# A helical minibinder against a bacterial PIN domain protein

The target was a bacterial PIN domain-containing protein. Its site combined a largely nonpolar patch, spread across neighboring helices, with an adjoining loop and strand residues. The binder was a 66-residue minibinder that approached it with two helices. All structures and outcomes described here were computed, and none was measured in an experiment.

Target sequence: MYTLDTNAIIYYLNGDKDAVQFLNKILARPVTLYVSAMVEIELFSSKNVSQIELSNIEAILETTFNVPIDSRVARLAAKLRRDFNIKIPDSAIAATALLTNTTLITRNDKDFRKIPDLKLERI

Starting binder: SEEEKERRLELLEERAEEVLETYNAIMEELDEEDTEEAKELGAILFEMFLRAIADYRKERREIAAQ

Predicted starting complex, target first:
Amino acid sequence: MYTLDTNAIIYYLNGDKDAVQFLNKILARPVTLYVSAMVEIELFSSKNVSQIELSNIEAILETTFNVPIDSRVARLAAKLRRDFNIKIPDSAIAATALLTNTTLITRNDKDFRKIPDLKLERI
Amino acid sequence: SEEEKERRLELLEERAEEVLETYNAIMEELDEEDTEEAKELGAILFEMFLRAIADYRKERREIAAQ
Repeated sequence: MYTLDTNAIIYYLNGDKDAVQFLNKILARPVTLYVSAMVEIELFSSKNVSQIELSNIEAILETTFNVPIDSRVARLAAKLRRDFNIKIPDSAIAATALLTNTTLITRNDKDFRKIPDLKLERI
Repeated sequence: SEEEKERRLELLEERAEEVLETYNAIMEELDEEDTEEAKELGAILFEMFLRAIADYRKERREIAAQ
């Protein structure tokens, strides 16, 4: 089971070969995928998005379970931010992966590696 | 029944695997070309594949919830 970071989804939708190869195998299998509400904020914050790009964003999100940022997620994210100097978006995403006990799929794992209990898959 | 539910899930997984195999085969051929036509077809196929997979995973969730 996995949690998806924003950049993993962006690289996938842009046709990055490593991201496409990795995620297509997972998507065609009954593997549970989580997405933080923070990831949705970041994806839909993009300016000048084409209708095709919007359709692809919607399709990938339909493959996932949205995880709200409730008090448990928010308080764990705050702790990660304090302890490891992680920006708010990444701390919420990391907290989601920790609370679901899943591996976080990301392209940019530098800051996430600071978190000792977080399982990571760099694509 | 539980048996029918498992049969439906197995059929869905077989169809998803077939969709992925077909997509990979076509994209492998398109990757050999560096033309605007191949890029355009690749984008269309990607959108179709992603929609098909989203539909598969939605149906799987609905069956599992029964």

Binder helix 1 lay along target Asn24, Ala28 and Pro30. Helix 2 ran from target Tyr12 and Leu13, past Ala59 and Ile60, toward Glu62, Thr63 and Phe65. Each mutant carried one or two changes to the binder and was compared with the reference, the best design up to that point.

## Helix 1 and the nonpolar patch

Changing Ala16 to Tyr was computed to be strongly unfavorable. The alanine, in helix 1, had only grazed target Ala28, and with tyrosine the binder could not be placed reliably. The ring was probably too bulky for the gap.

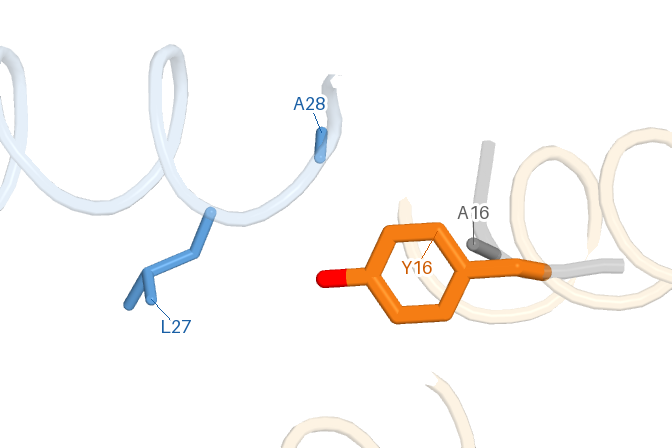
Binder Ala16 to Tyr near target Leu27 and Ala28, with the old side chain in gray, the new one in orange and target residues in blue. Each close-up shows one of several predicted models, with close polar atoms joined by dashes; the discussion ignores those that don't recur across predictions.

Glu13 to Asp, also in helix 1, was predicted to strengthen binding greatly and became the reference. The glutamate had rested against target Pro30, whereas the aspartate hardly reached it. Keeping a carboxylate back from a nonpolar ring might help, but the contacts did not explain so large a gain.

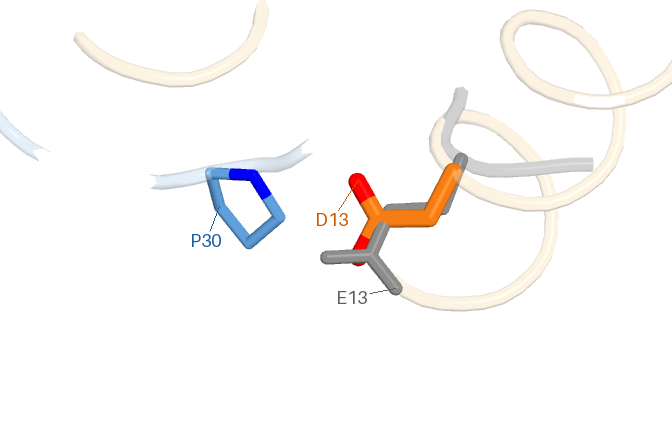
Binder Glu13 to Asp beside target Pro30.

A mutant combining Leu20 to Val with Leu50 to Ala was expected to be a much weaker binder. In helix 1, valine kept the leucine's contacts with target Asn24 and Ala28. In helix 2, Leu50 had spanned target Tyr12, Asn56, Ala59 and Ile60, of which alanine retained only Ala59. Uncovering that patch was the likelier cost, although the changes were not separated.

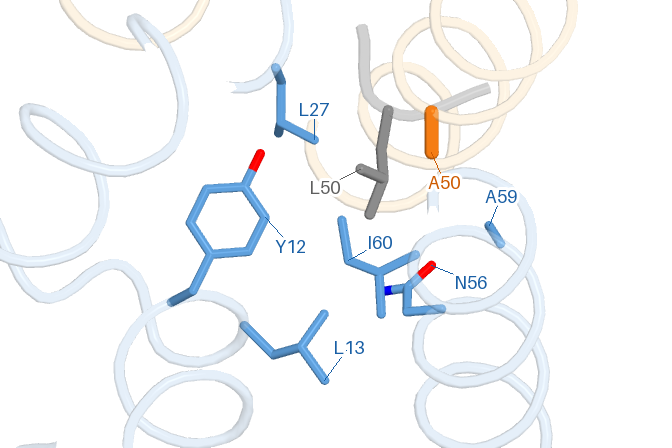
Binder Leu50 to Ala among target Tyr12, Leu13, Leu27, Asn56, Ala59 and Ile60.

Ala16 to Leu together with Arg60 to Val was predicted to be highly deleterious. In the reference, Ala16 sat against target Ala28 and Arg60, in helix 2, against target Pro30. The mutant had no dependable binding mode. Crowding at 16 would echo the tyrosine result, but valine's shorter reach and lower helix propensity could also have contributed.

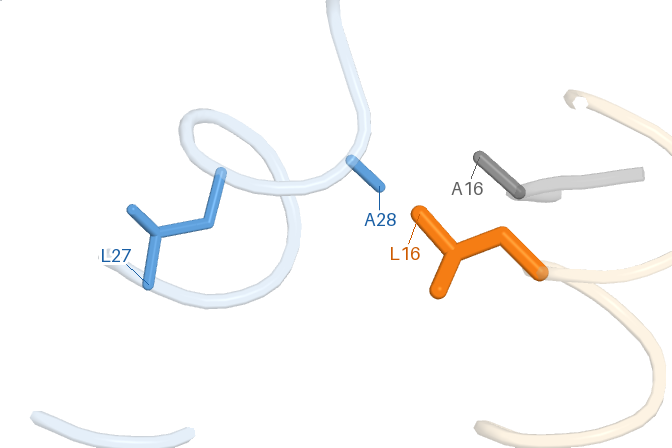
Binder Ala16 to Leu near target Leu27 and Ala28.

On its own, Leu20 to Phe was predicted to weaken binding sharply. The ring kept the contacts with target Asn24 and Ala28 and added Lys25, but binder Tyr56 lost its hold on Ala28. A larger residue here may have disturbed how the two helices sat together on the target.

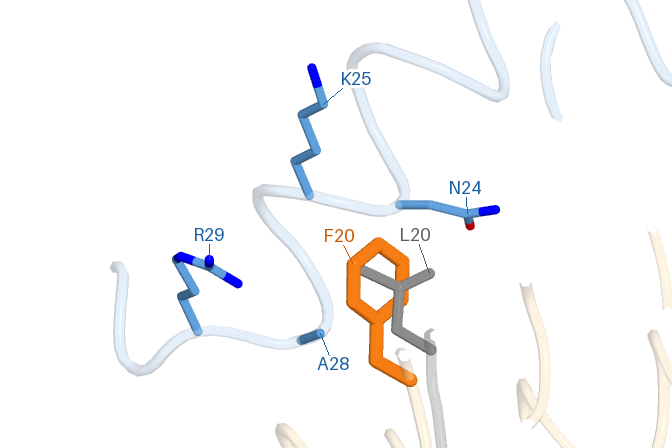
Binder Leu20 to Phe beside target Asn24, Lys25, Ala28 and Arg29.

## The rim of the interface

The pairing of Glu17 to Gln with Glu47 to Ser was computed to be favorable, and both changes entered the reference. In helix 1, Glu17 had made no lasting contact, while glutamine hydrogen-bonded to the backbone of target Ala28. Its amide can donate to a carbonyl, which a charged carboxylate cannot. In helix 2, Glu47 had skimmed target Ile52, Ser55 and Asn56, while serine hydrogen-bonded to Asn56. Either bond, or both, could have supplied the gain.

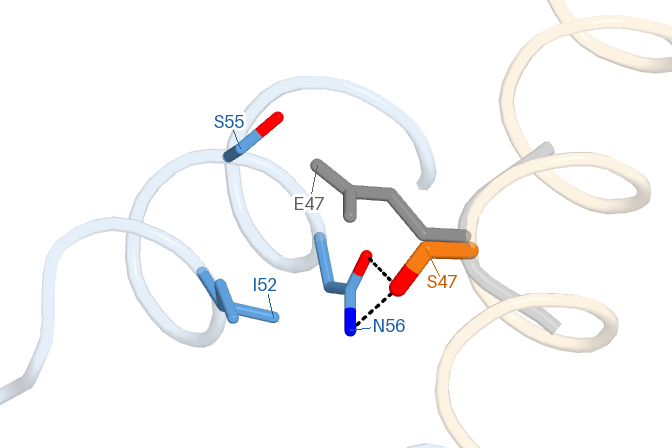
Binder Glu47 to Ser near target Ile52, Ser55 and Asn56.

With Ser47 to Thr and Tyr56 to Glu, the design was expected to be a weaker binder. Threonine preserved the bond to target Asn56. Glutamate, however, gave up the tyrosine's contact with target Ala28, and binder Arg57 lost a backbone bond to target Ile26. This suggested that the helix 2 ring both covered Ala28 and steadied its neighbor.

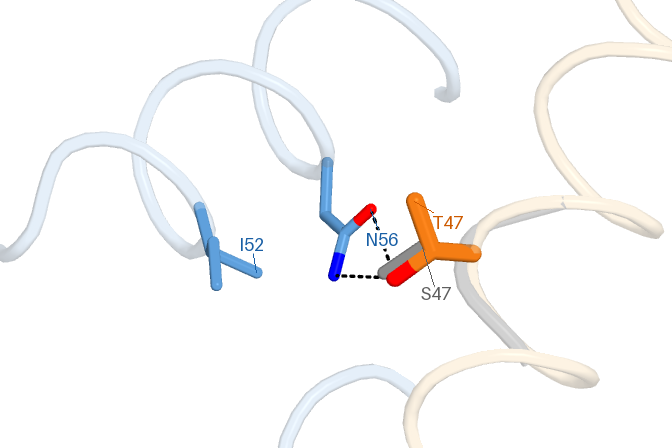
Binder Ser47 to Thr near target Ile52 and Asn56.

Phe49 to Pro with Arg60 to His was computed to be very unfavorable. Phe49 had leaned on target Asn24 and Arg60 on target Pro30, but the mutant's position on the target was uncertain. Proline lacks a backbone NH and probably disrupted helix 2, so little could be concluded about the histidine.

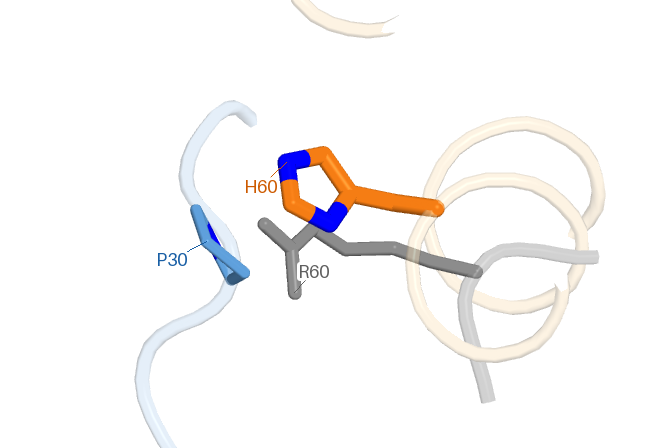
Binder Arg60 to His beside target Pro30.

## Helix 2 and the target's backbone

Changing Arg57 to Gly and Arg61 to Met was predicted to weaken binding severely. Arg57 had hydrogen-bonded to the backbone of target Ile26, Leu27, Arg29, Val31 and Thr63, and lain against Leu33 and Thr63. A guanidinium group suits such a pocket because it donates to carbonyls in several directions. Glycine kept none of this and also favors helices poorly. Methionine lay against target Phe65 but lacked Arg61's bond to the Glu62 backbone.

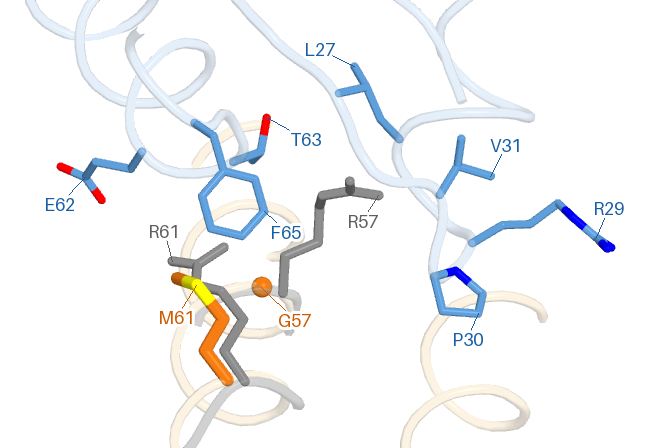
Binder Arg57 to Gly and Arg61 to Met, with target Leu27, Arg29, Pro30, Val31, Glu62, Thr63 and Phe65.

The more conservative pair, Arg51 to Gln and Arg57 to Lys, was predicted to be deleterious. Glutamine gave up the salt bridge to target Glu62 and just brushed Ala59, although binder Arg61 formed a replacement bridge. Lysine bonded to the backbone of target Leu27, Arg29 and Val31 but missed Ile26 and Thr63. Positive charge alone apparently could not reproduce the arginine network.

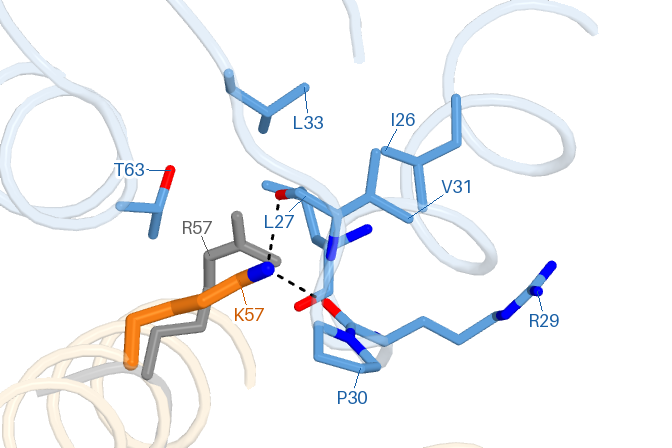
Binder Arg57 to Lys among target Ile26, Leu27, Arg29, Pro30, Val31, Leu33 and Thr63.

Asp13 to Lys combined with Ala54 to His was expected to give a far weaker binder. In this reference, Asp13 lay against target Pro30 and Ala54 against target Ala59. No trustworthy complex emerged for the mutant. An imidazole may not have fitted where two alanines had met, though the charge reversal at 13 could equally have been responsible.

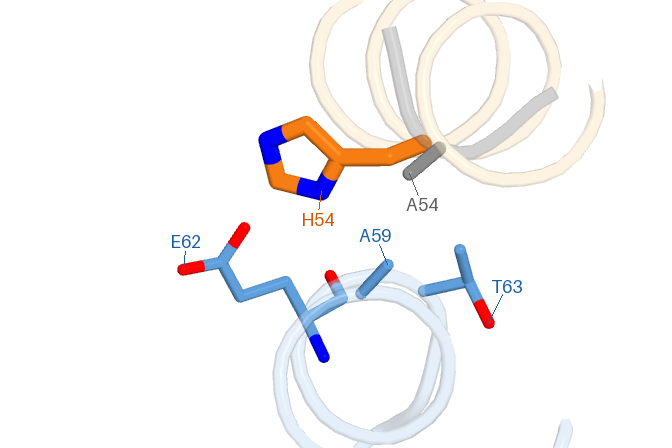
Binder Ala54 to His near target Ala59, Glu62 and Thr63.

Leu50 to Asn with Arg57 to Gln was computed to be strongly unfavorable. The leucine's contacts around target Tyr12 and Ile60 and the arginine's backbone bonds gave way to a poorly defined complex. Asparagine was presumably too polar for the patch and glutamine too short of reach and donors for the pocket, but their shares were unknown.

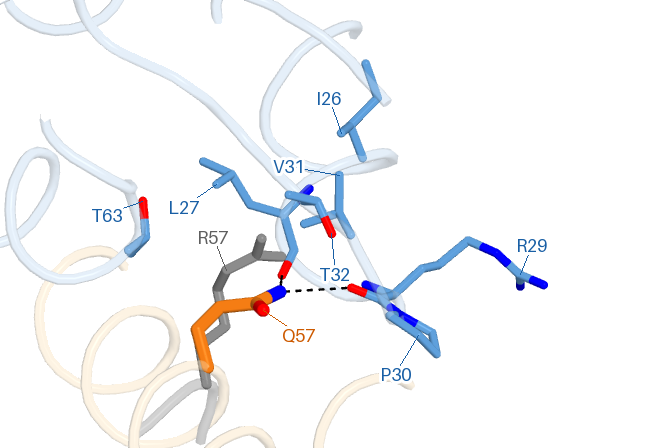
Binder Arg57 to Gln among target Ile26, Leu27, Arg29, Pro30, Val31, Thr32 and Thr63.

## The surface from Ala28 to Ile60

Gln17 to Pro plus Tyr56 to Ala was predicted to weaken binding. Proline lost the backbone bond to target Ala28 and may have strained helix 1, while alanine fell short of the same target residue. Binder Arg57 again lost its bond to target Ile26, as it had with glutamate at 56, consistent with a supporting role for the tyrosine.

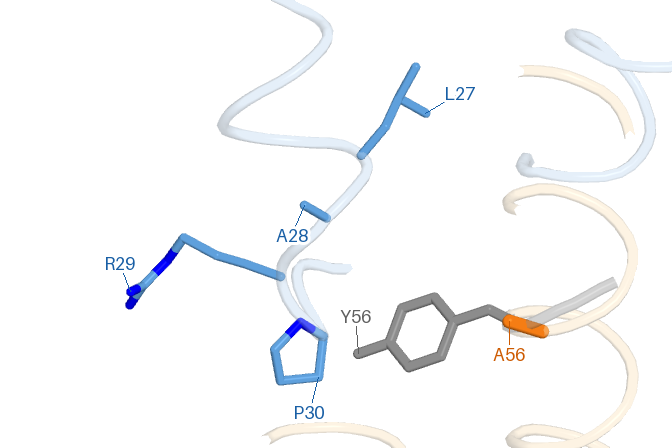
Binder Tyr56 to Ala near target Leu27, Ala28, Arg29 and Pro30.

The mutant carrying Leu50 to Ala and Arg61 to Gln was predicted to be highly deleterious. Alanine left target Tyr12 and Ile60 and only skimmed Asn56 and Ala59. Glutamine exchanged the backbone bond to target Glu62 for glancing contact with Thr63 and Phe65. Both Ala50 mutants lacked that bond as well as the leucine's packing, so either loss could have mattered.

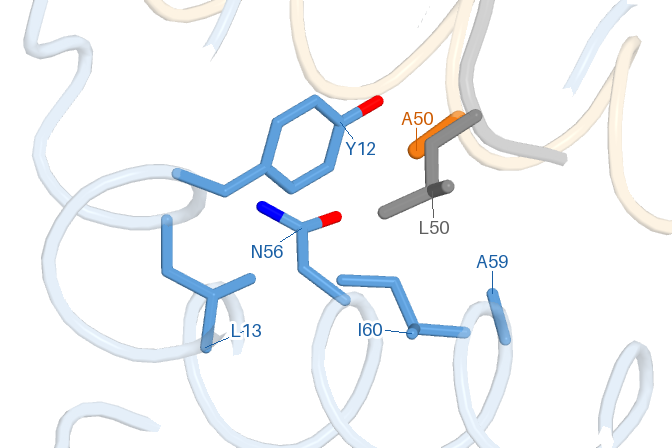
Binder Leu50 to Ala facing target Tyr12, Leu13, Asn56, Ala59 and Ile60.

Glu29 to Lys together with Ile53 to Met was predicted to be beneficial and became the reference. Binder position 29, in helix 1, stayed clear of the target with either residue. In helix 2, methionine covered target Leu27 and Ala28 as isoleucine had, and binder Ala16 settled against Ala28. The flexible, unbranched methionine may have allowed a closer fit, but an indirect effect of the lysine's charge remained possible.

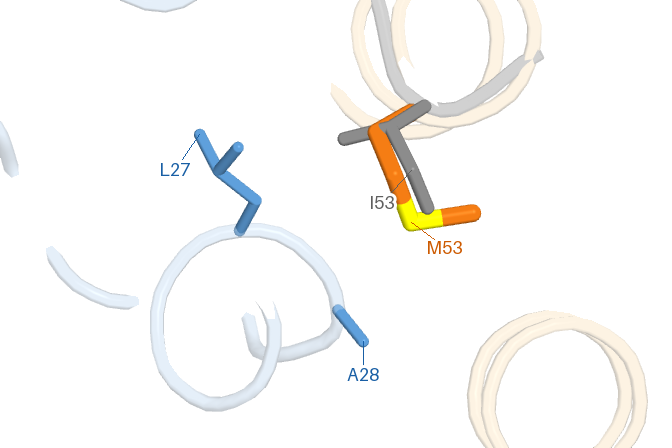
Binder Ile53 to Met beside target Leu27 and Ala28.

Ala16 to Lys with Arg57 to Lys was computed to be markedly unfavorable. Lys16 touched target Ala28 and bonded to its backbone, but binder Gln17 lost its own bond there, Leu20 left target Asn24, and Met53 left target Leu27. Lys57 kept backbone bonds only to target Leu27 and Arg29. The flexible Lys16 seemed to fit at its neighbors' expense, compounding a thinner network at 57.

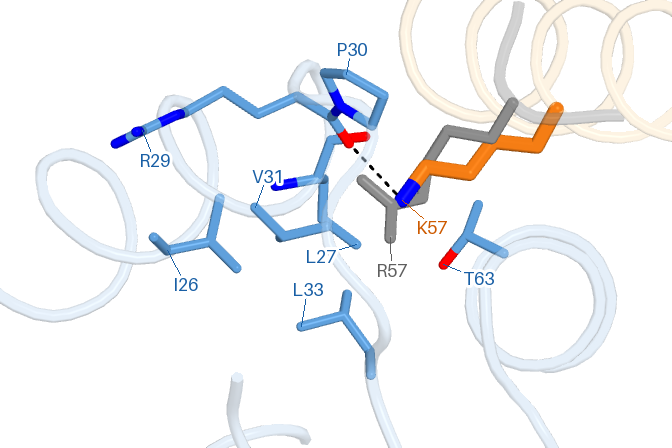
Binder Arg57 to Lys with target Ile26, Leu27, Arg29, Pro30, Val31, Leu33 and Thr63.

## What the target wants from a binder

The best design carried Glu13 to Asp, Glu17 to Gln, Glu29 to Lys, Glu47 to Ser and Ile53 to Met. Its interface was modelled with confidence, and it was expected to be a much stronger binder than the starting design.

Final binder: SEEEKERRLELLDERAQEVLETYNAIMEKLDEEDTEEAKELGAILFSMFLRAMADYRKERREIAAQ

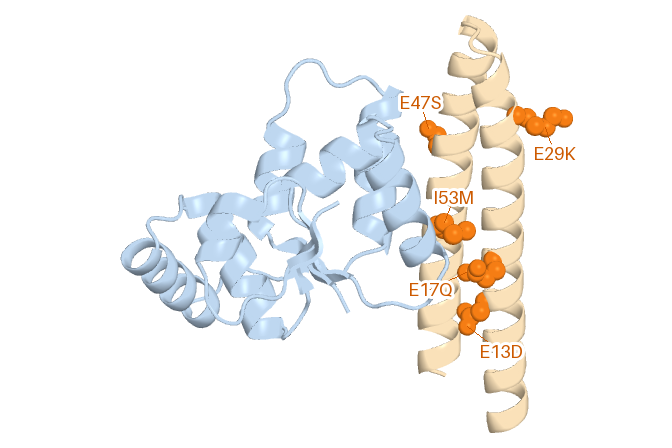
The whole final complex, with the target in pale blue, the binder in pale orange and side chains that differ from the start as orange spheres.

The predictions favored two anchors on binder helix 2: Arg57, donating hydrogen bonds to the target backbone from Ile26 to Val31 and at Thr63, and Leu50, covering target Tyr12, Ala59 and Ile60. Both were changed only in pairs, so their importance was inferred. Around them, binder Phe46 lay over target Tyr12 and Leu13, Phe49 met Asn24, Arg51 and Arg61 engaged Glu62, and Arg60 rested on Pro30.

Around target Ala28, the predictions favored close packing from a small Ala16, an aliphatic Leu20, a flexible Met53 and an aromatic Tyr56. At the rim they preferred a short Asp13 and, as a pair, the neutral hydrogen-bonding residues Gln17 and Ser47. They argued against bulk at binder positions 16 and 20 and possibly 54, proline within either helix, a small or polar residue at 50, and replacing Arg57, even with lysine.